Mutating a minibinder against a flavodoxin-like domain

One arginine stood out on the target's surface, holding the starting binder by charge, by hydrogen bonding and by packing all at once. It belonged to a flavodoxin-like domain-containing protein from unclassified Chloroflexota, and the binder was a 64-residue minibinder. All structures and binding outcomes described here were computed, not measured.

The target sequence, possibly one domain of the protein, was: MCGRVLVAYASKHGSTREIAEEIGRVLRDGGLDAEVAEARLVSDVAAYGAVVLGSALYAAHWQRDANRFVARHLAALRTRPVWLFSTGPLDRSADAGLLPAPPSVAITTDPIGARGHRVFGGRLLADTPGLDPQVLATHPVGDFRDWDAIRAWAAGIAAALVSPAP

The starting binder sequence was: MTRYVYLLVPKKDLDILGKIVEELEKRGIDYDVFLTPLTPDGKLYDPKNPPKTYVVEFQIYVKQ

Structure prediction before any mutation:
Amino acid sequence: MCGRVLVAYASKHGSTREIAEEIGRVLRDGGLDAEVAEARLVSDVAAYGAVVLGSALYAAHWQRDANRFVARHLAALRTRPVWLFSTGPLDRSADAGLLPAPPSVAITTDPIGARGHRVFGGRLLADTPGLDPQVLATHPVGDFRDWDAIRAWAAGIAAALVSPAP
Amino acid sequence: MTRYVYLLVPKKDLDILGKIVEELEKRGIDYDVFLTPLTPDGKLYDPKNPPKTYVVEFQIYVKQ
């Protein structure tokens, strides 16, 4: 039985936070003691027996706070189960679970030795504070998060942590 | 002007990365950080066929 599970996230506009919160809820429903926190606020990864770490993508890169989290906690992350997720596509391309990690993310996070990485769709609202107007000019407004896929992915993590095999 | 430094850090000593990042943050230094796993002689490798030993290139980009 794994101890506490950390669900850490880096988000600019709340979309990735909501995904992290839903992952946390599914893990708790699966019987795990899951805590959801902003990556920048986590001081002690060693307190958790497993980690889920996710970040919004901007121009195919993780947010600074996620990259800093990986560098800050790499030694501890390498000694426990870790799952990674990215959010970004403003279409349905992520729904089937077949998108690879962007190269910059794969390179930066490869030293972790994570159990898996998943891409989920993003969300773009027309009234997002601080949004680059060029993003609105070139991308569709909408919510492309597949909540069934998110919940299924999180349930798979819970199953792996309750019954660790292979 | 952006300035950067990089270190090649053996797998066994990776805890030093956290100490460096912590010190930058204590001093209020604005930075980006990237990690790249490399062979001990500093080369990229095929992730499907990783070497038994490796180092991590720790790139820090300091802004100002």
């Amino acid at each position: 039985m794994c101890g506490r599970v950390l669900v850490a996230y880096a988000s600019k506009h709340g979309s990735t936070r909501e995904i992290a919160e839903e992952i946390g809820r599914v893990l708790r429903d699966g019987g795990l003691d899951a805590e959801v926190a902003e990556a920048r606020l986590v001081s002690d990864v060693a307190a958790y027996g497993a980690v889920v770490l996710g970040s919004a993508l901007y121009a195919a890169h993780w947010q600074r706070d996620a990259n800093r989290f990986v560098a800050r906690h790499l030694a501890a992350l390498r000694t426990r189960p870790v799952w990674l997720f990215s959010t970004g596509p403003l279409d349905r391309s992520a729904d089937a679970g077949l998108l690879p990690a962007p190269p910059s993310v794969a390179i930066t996070t490869d030293p972790i030795g994570a159990r898996g990485h998943r891409v989920f769709g993003g969300r773009l609202l027309a009234d997002t504070p601080g949004l680059d107007p060029q993003v609105l000019a070139t991308h569709p407004v909408g919510d492309f998060r597949d909540w069934d896929a998110i919940r299924a992915w999180a349930a798979g993590i819970a199953a792996a942590l309750v019954s660790p095999a292979p | 002007m952006t300035r950067y430094v990089y270190l090649l850090v053996p797998k066994k000593d990776l805890d030093i990365l956290g100490k460096i990042v912590e010190e930058l943050e204590k001093r209020g230094i604005d930075y980006d950080v990237f990690l790249t796993p490399l062979t001990p002689d500093g080369k990229l490798y095929d992730p499907k066929n990783p070497p038994k030993t490796y180092v991590v290139e720790f790139q820090i980009y300091v802004k100002q």

That arginine was Arg68, in a helical stretch of the target that also presented Arg64, Ala71, Arg72, Leu74 and Arg78. The binder met this stretch with its first helix and second strand, while a neighbouring loop reached the target's Ile107 and Pro111. Each round mutated the parent sequence, meaning the best binder up to that point.

With valine in place of Leu14, methionine in place of Leu17, lysine in place of Leu35 and valine in place of Thr36, predicted affinity fell sharply in the first round. The variant had no reliable pose. In the parent, Leu14 had rested on the target's Leu74 and Arg78, Leu35 on its Val70 and Ala71, and Thr36 on its Ile107, while Leu17 only grazed the surface. A charged lysine on that nonpolar patch was a plausible cause, but no mutation could be blamed individually.

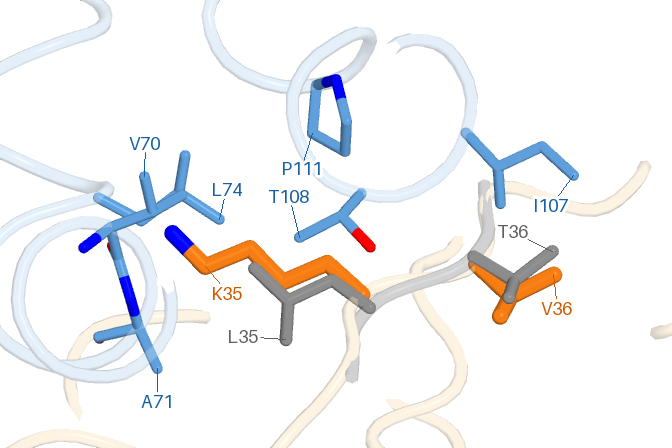
Lysine in place of Leu35 and valine in place of Thr36, laid onto the parent's pose near the target's Val70, Ala71 and Ile107, with old side chains gray, new ones orange and target residues blue. In every panel, a dashed line is a polar contact in that particular model; some don't hold up in repeat predictions, and the text doesn't count them.

The predicted effect of tryptophan in place of Val56, in round two, was neutral. The valine, on the binder's third strand, had leaned on the target's Pro111, and the larger ring covered Asp110 as well. Binder Leu17 settled onto Ala71, but Leu35 left it, Thr36 left Ile107, and Tyr54 lost its hydrogen bond to the target's Arg78. Gains and losses apparently cancelled, and the parent was kept.

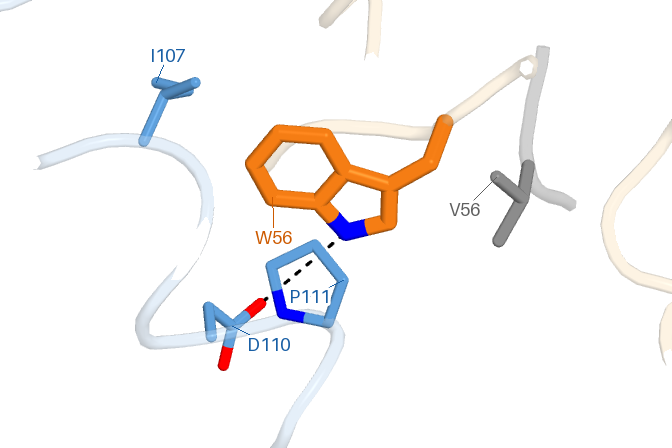
Tryptophan in place of Val56, with the target's Ile107, Asp110 and Pro111.

The round three variant, with tyrosine in place of Glu22, was predicted to bind about as tightly as the parent sequence. This helix glutamate had only brushed the target's Arg72, and the tyrosine found no lasting partner, so the position seemed peripheral. Binder Leu35 slipped off the target's Ala71 without evident cost. The mutation was not kept.

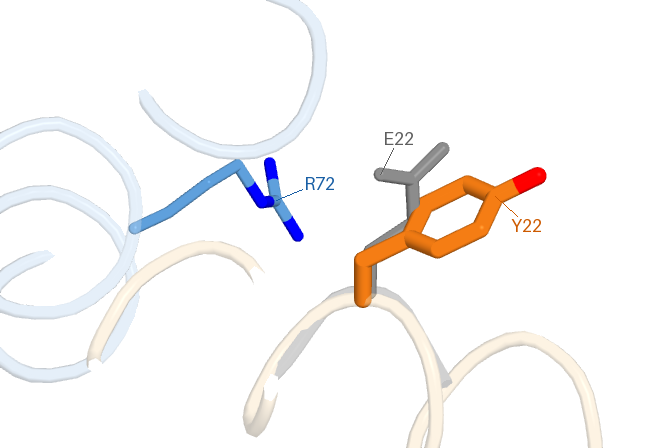
Tyrosine in place of Glu22, with the target's Arg72.

In round four's variant, with tryptophan in place of Tyr31, the modelled interaction was weakened. Both residues, on the binder's second strand, packed against the target's Arg68 and made backbone hydrogen bonds to Arg64 and Arg68. The unchanged contacts did not explain the loss, and tyrosine stayed.

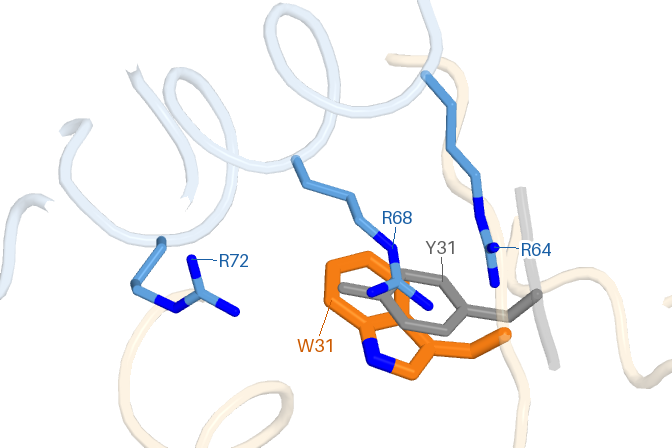
Tryptophan in place of Tyr31, with the target's Arg64, Arg68 and Arg72.

Round five put methionine in place of Leu14, tryptophan in place of Leu17, aspartate in place of Pro37 and glutamate in place of Tyr54, and seemed to hurt predicted binding badly. No dependable complex emerged. The mutations altered the helix face opposite the target's Leu74, removed the proline lying on its Pro111, and replaced the tyrosine bonded to its Arg78. Crowding or misplaced charge could each have contributed, and the set was discarded.

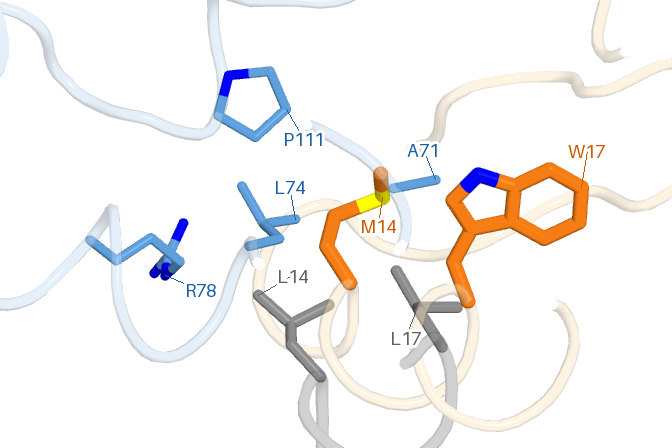
Methionine in place of Leu14 and tryptophan in place of Leu17, with the target's Ala71, Leu74, Arg78 and Pro111.

Glutamate in place of Thr36, in round six, was expected to raise affinity. The loop threonine had packed on the target's Ile107, which the glutamate hardly reached, so the benefit probably arose elsewhere. Binder Lys11 left the target's Arg78, where positive charges had been close together, and formed a salt bridge with Asp110. Binder Leu14 moved from Arg78 to Pro111, and Asp15 came to rest on the target's Ala75. The binder seemed to have reseated itself with better matched charges, and this variant became the parent sequence.

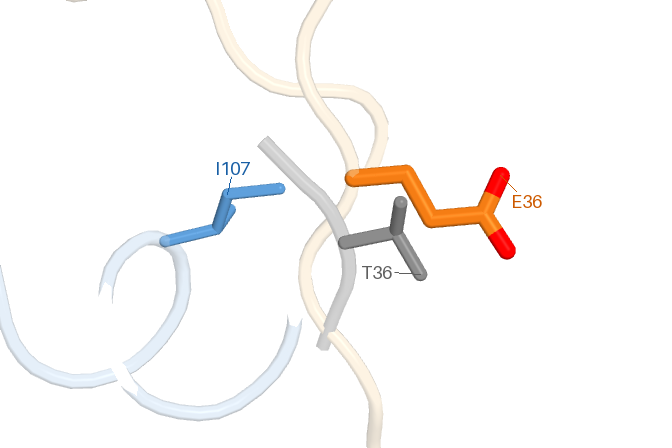
Glutamate in place of Thr36, with the old binder laid onto the new pose beside the target's Ile107.

With threonine in place of Pro37, computed affinity fell in round seven. The loop proline had now been packing on the target's Ile107, whereas threonine only skimmed Ile107, Asp110 and Pro111. The previous gains unravelled: binder Lys11 lost its salt bridge and returned to Arg78, Leu14 left Pro111, and Asp15 left Ala75. Proline restricts the backbone, which may have helped hold the better seating, and it was retained.

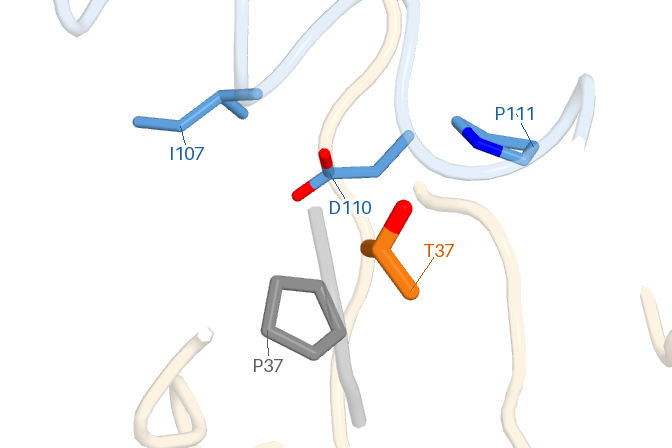
Threonine in place of Pro37, with the old binder laid onto the new pose near the target's Ile107, Asp110 and Pro111.

The predicted effect of phenylalanine in place of Tyr45, in round eight, was strongly negative. Only a hydroxyl was removed, yet this loop residue went from packing on the target's Ile107 to scarcely meeting it. Binder Tyr54 lost a hydrogen bond to Asp110 and Asp15 left Ala75, although Tyr31 gained a backbone hydrogen bond to Arg64. The hydroxyl may have helped position the loop, though no partner for it was evident on the target. The parent stood.

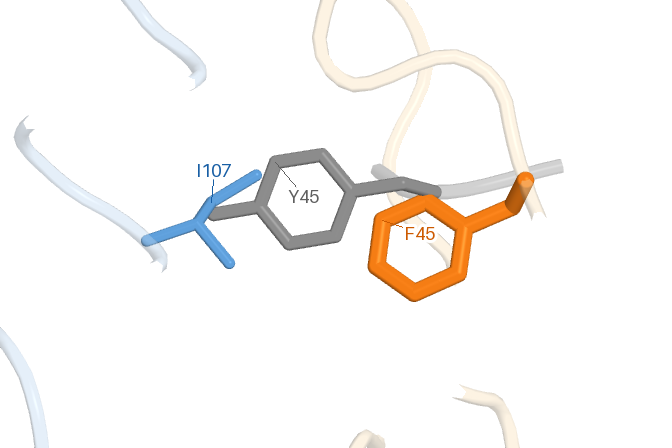
Phenylalanine in place of Tyr45, with the old binder laid onto the new pose beside the target's Ile107.

The round nine variant, with proline in place of Asp15, isoleucine in place of Gly18, histidine in place of Phe34 and lysine in place of Pro37, was predicted to bind far less tightly than the parent. Its placement on the target was uncertain. Asp15 had packed on the target's Ala75 and paired with Arg78, and Gly18 had come close enough to Ala71 for a hydrogen bond between backbones. Phe34 had grazed Asn67, and Pro37 had lain on Ile107. Proline tends to break helices and isoleucine needs room that glycine does not, but neither explanation was tested alone. All were dropped.

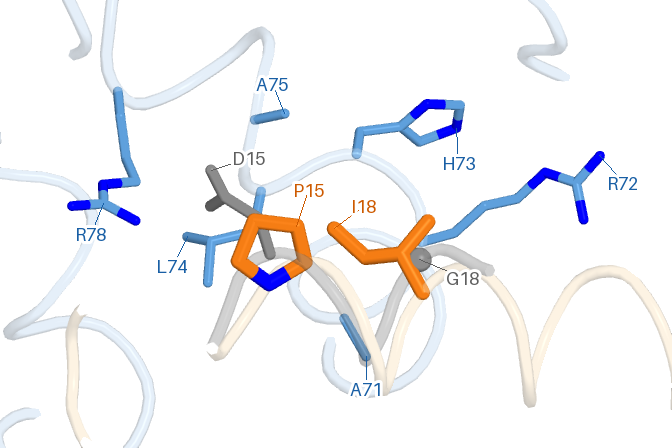
Isoleucine in place of Gly18 and proline in place of Asp15, laid onto the parent's pose near the target's Ala71, Ala75 and Arg78.

In round ten's variant, with glycine in place of Asp30, the computed interaction was weakened. The loop aspartate had formed salt bridges with the target's Arg64 and Arg68, while glycine kept only a faint touch on Arg68. Binder Val33 also came away from Asn67. These arginines appeared to favour an acidic partner, and aspartate remained.

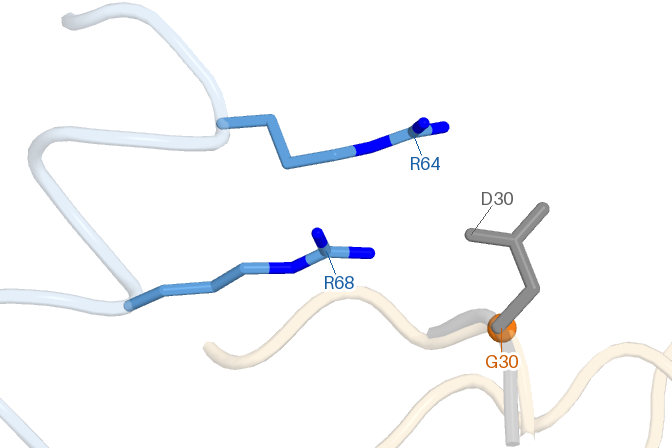
Glycine in place of Asp30, with the target's Arg64 and Arg68.

Tyrosine in place of Leu17, in round eleven, seemed to hurt predicted binding. From the binder's helix, leucine had packed on the target's Ala71, and tyrosine reached Leu74 too. Binder Tyr31 gained a backbone hydrogen bond to Arg64, but Val33 lost its hold on Asn67 and Ala71. The ring may have wedged the neighbouring strand away, and it was not adopted.

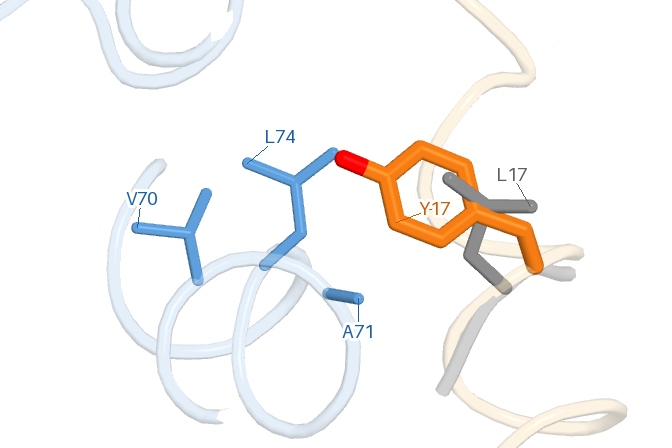
Tyrosine in place of Leu17, with the target's Val70, Ala71 and Leu74.

Leucine in place of Phe34, in round twelve, was expected to raise affinity greatly. On the binder's second strand, phenylalanine had lightly touched the target's Asn67, and leucine just as lightly touched Thr108. No other contact changed, so the contacts left this large gain unexplained. The variant became the parent sequence.

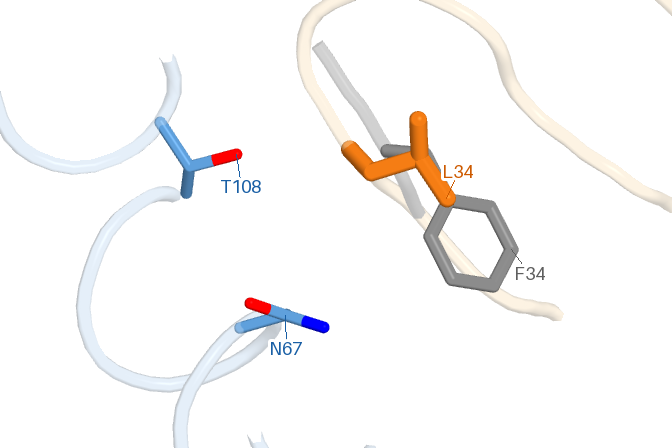
Leucine in place of Phe34, with the target's Asn67 and Thr108.

With methionine in place of Leu14, lysine in place of Glu25, asparagine in place of Asp30 and proline in place of Asp32, predicted affinity fell steeply in round thirteen. No convincing pose remained. Leu14 had packed on the target's Leu74 and Pro111, Glu25 had paired with Arg72, Asp30 with Arg64 and Arg68, and Asp32 with Arg64. Stripping acids from opposite so basic a surface was a likely cause, although the round could not apportion the loss. The parent was kept.

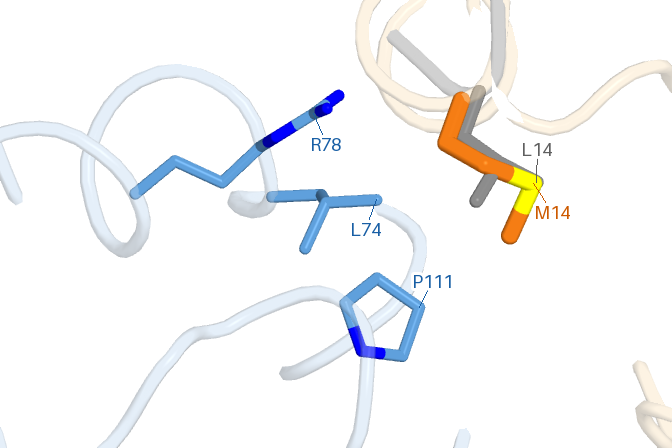
Methionine in place of Leu14, laid onto the parent's pose near the target's Leu74, Arg78 and Pro111.

The modelled effect of threonine in place of Pro37, retried on the newer parent in round fourteen, was strongly negative. Proline here only grazed the target's Ile107, and threonine again skimmed Ile107, Asp110 and Pro111. Binder Leu35 and Glu36 gained packing on Ala71 and Ile107 respectively, but Leu14 left Pro111 and Asp15 left Ala75. Binder Lys11 exchanged a backbone hydrogen bond to Arg78 for an unfavourable approach of like charges. Proline stayed, its value apparently lying more in loop shape than in direct contact.

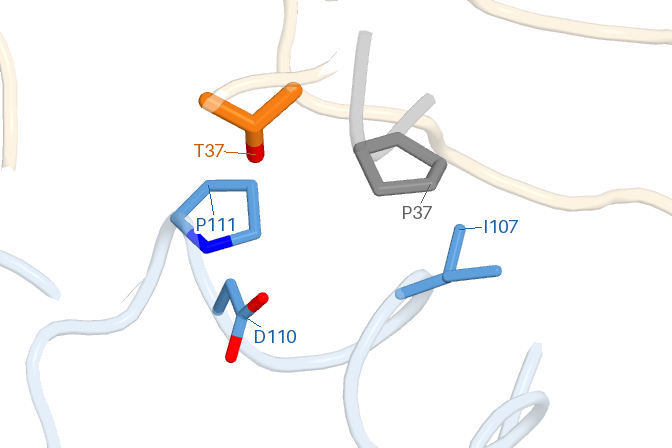
Threonine in place of Pro37, with the old binder laid onto the new pose near the target's Ile107, Asp110 and Pro111.

The round fifteen variant, with lysine in place of Glu25, was predicted to bind far more weakly than the parent sequence. The helix glutamate had formed a salt bridge with the target's Arg72, and reversing its charge left no trustworthy pose, presumably because attraction became repulsion. This mutation alone could therefore have accounted for round thirteen, without clearing the others made there. Glutamate was retained.

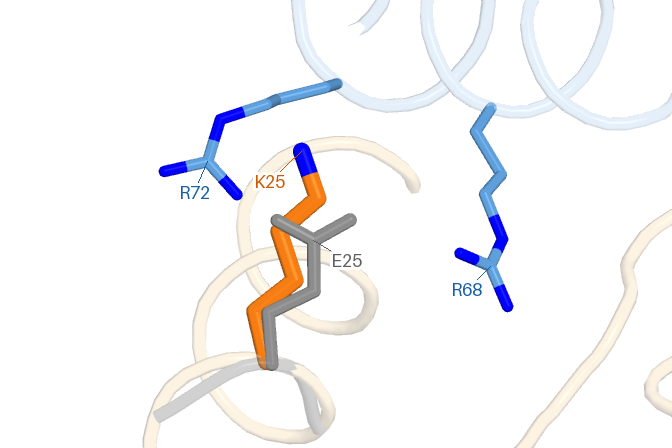
Lysine in place of Glu25, laid onto the parent's pose near the target's Arg68 and Arg72.

In round sixteen's variant, with phenylalanine in place of Tyr61, the predicted interaction was preserved. Either ring, on the binder's third strand, made only glancing contact with the target's Arg64. Unlike the hydroxyl of binder Tyr45, this one seemed dispensable, but the parent was left unchanged.

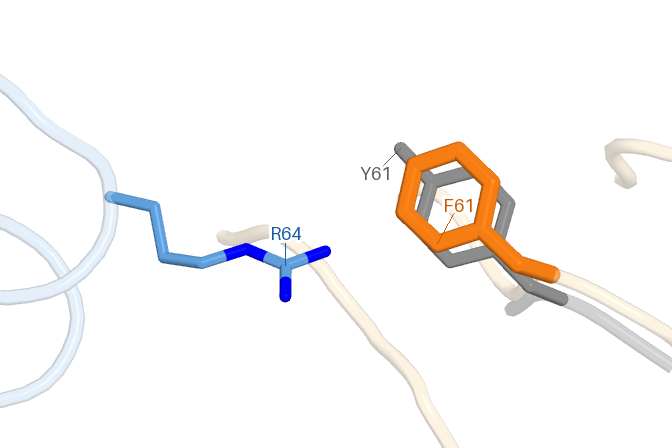
Phenylalanine in place of Tyr61, with the target's Arg64.

Round seventeen put isoleucine in place of Thr2, proline in place of Leu8, tyrosine in place of Leu34 and asparagine in place of Glu36, and seemed to help predicted binding. Positions 2 and 8, on the binder's first strand, had no steady target contact before or after, and asparagine grazed the target's Ile107 as glutamate had. Tyrosine traded leucine's light touch on Thr108 for packing on the target's His61 and Asn67, polar neighbours that could suit a hydroxyl-bearing ring. Binder Leu44 also gained packing on the target's Pro103. No mutation could be credited alone, and all were carried forward.

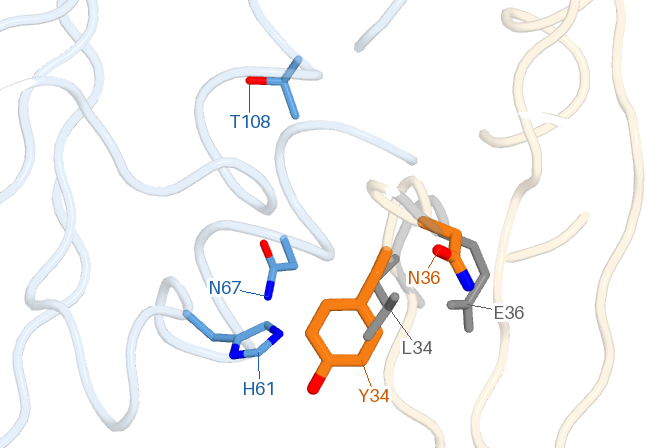
Tyrosine in place of Leu34 and asparagine in place of Glu36, with the target's His61, Asn67 and Thr108.

This variant was the best overall, with a confidently modelled interface and far better predicted binding than the start, from which it differed by Ile2, Pro8, Tyr34 and Asn36.

The final binder sequence was: MIRYVYLPVPKKDLDILGKIVEELEKRGIDYDVYLNPLTPDGKLYDPKNPPKTYVVEFQIYVKQ

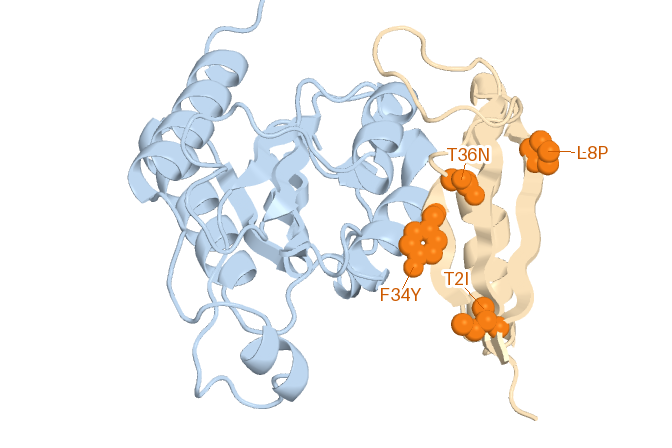
The whole final complex, with the target pale blue, the binder pale orange and side chains that differ from the start as orange spheres.

Against this target, the predictions favoured acids facing the arginines: binder Glu25 at Arg72, Asp30 at Arg64 and Arg68, and, though never mutated alone, Asp32 at Arg64. Around the target's Ala71 and Leu74, the best model used the binder's modest nonpolar Leu14, Leu17, Val21 and Val33, with Gly18 allowing a close approach and Tyr31 lying on Arg68. The target's Ile107 and Pro111 received nonpolar and aromatic packing from binder Leu35, Tyr45 and Tyr54, while its Asp110 paired with Lys11 and Tyr54.

The predictions also favoured keeping binder Pro37 and the hydroxyl of Tyr45, with leucine or tyrosine at position 34 and glutamate or asparagine at position 36, the latter choice in each case seen only in combination. They disfavoured reversing the charge at position 25, removing the acid at position 30, enlarging position 17 to tyrosine or position 31 to tryptophan, and seating Lys11 against the charge of the target's Arg78.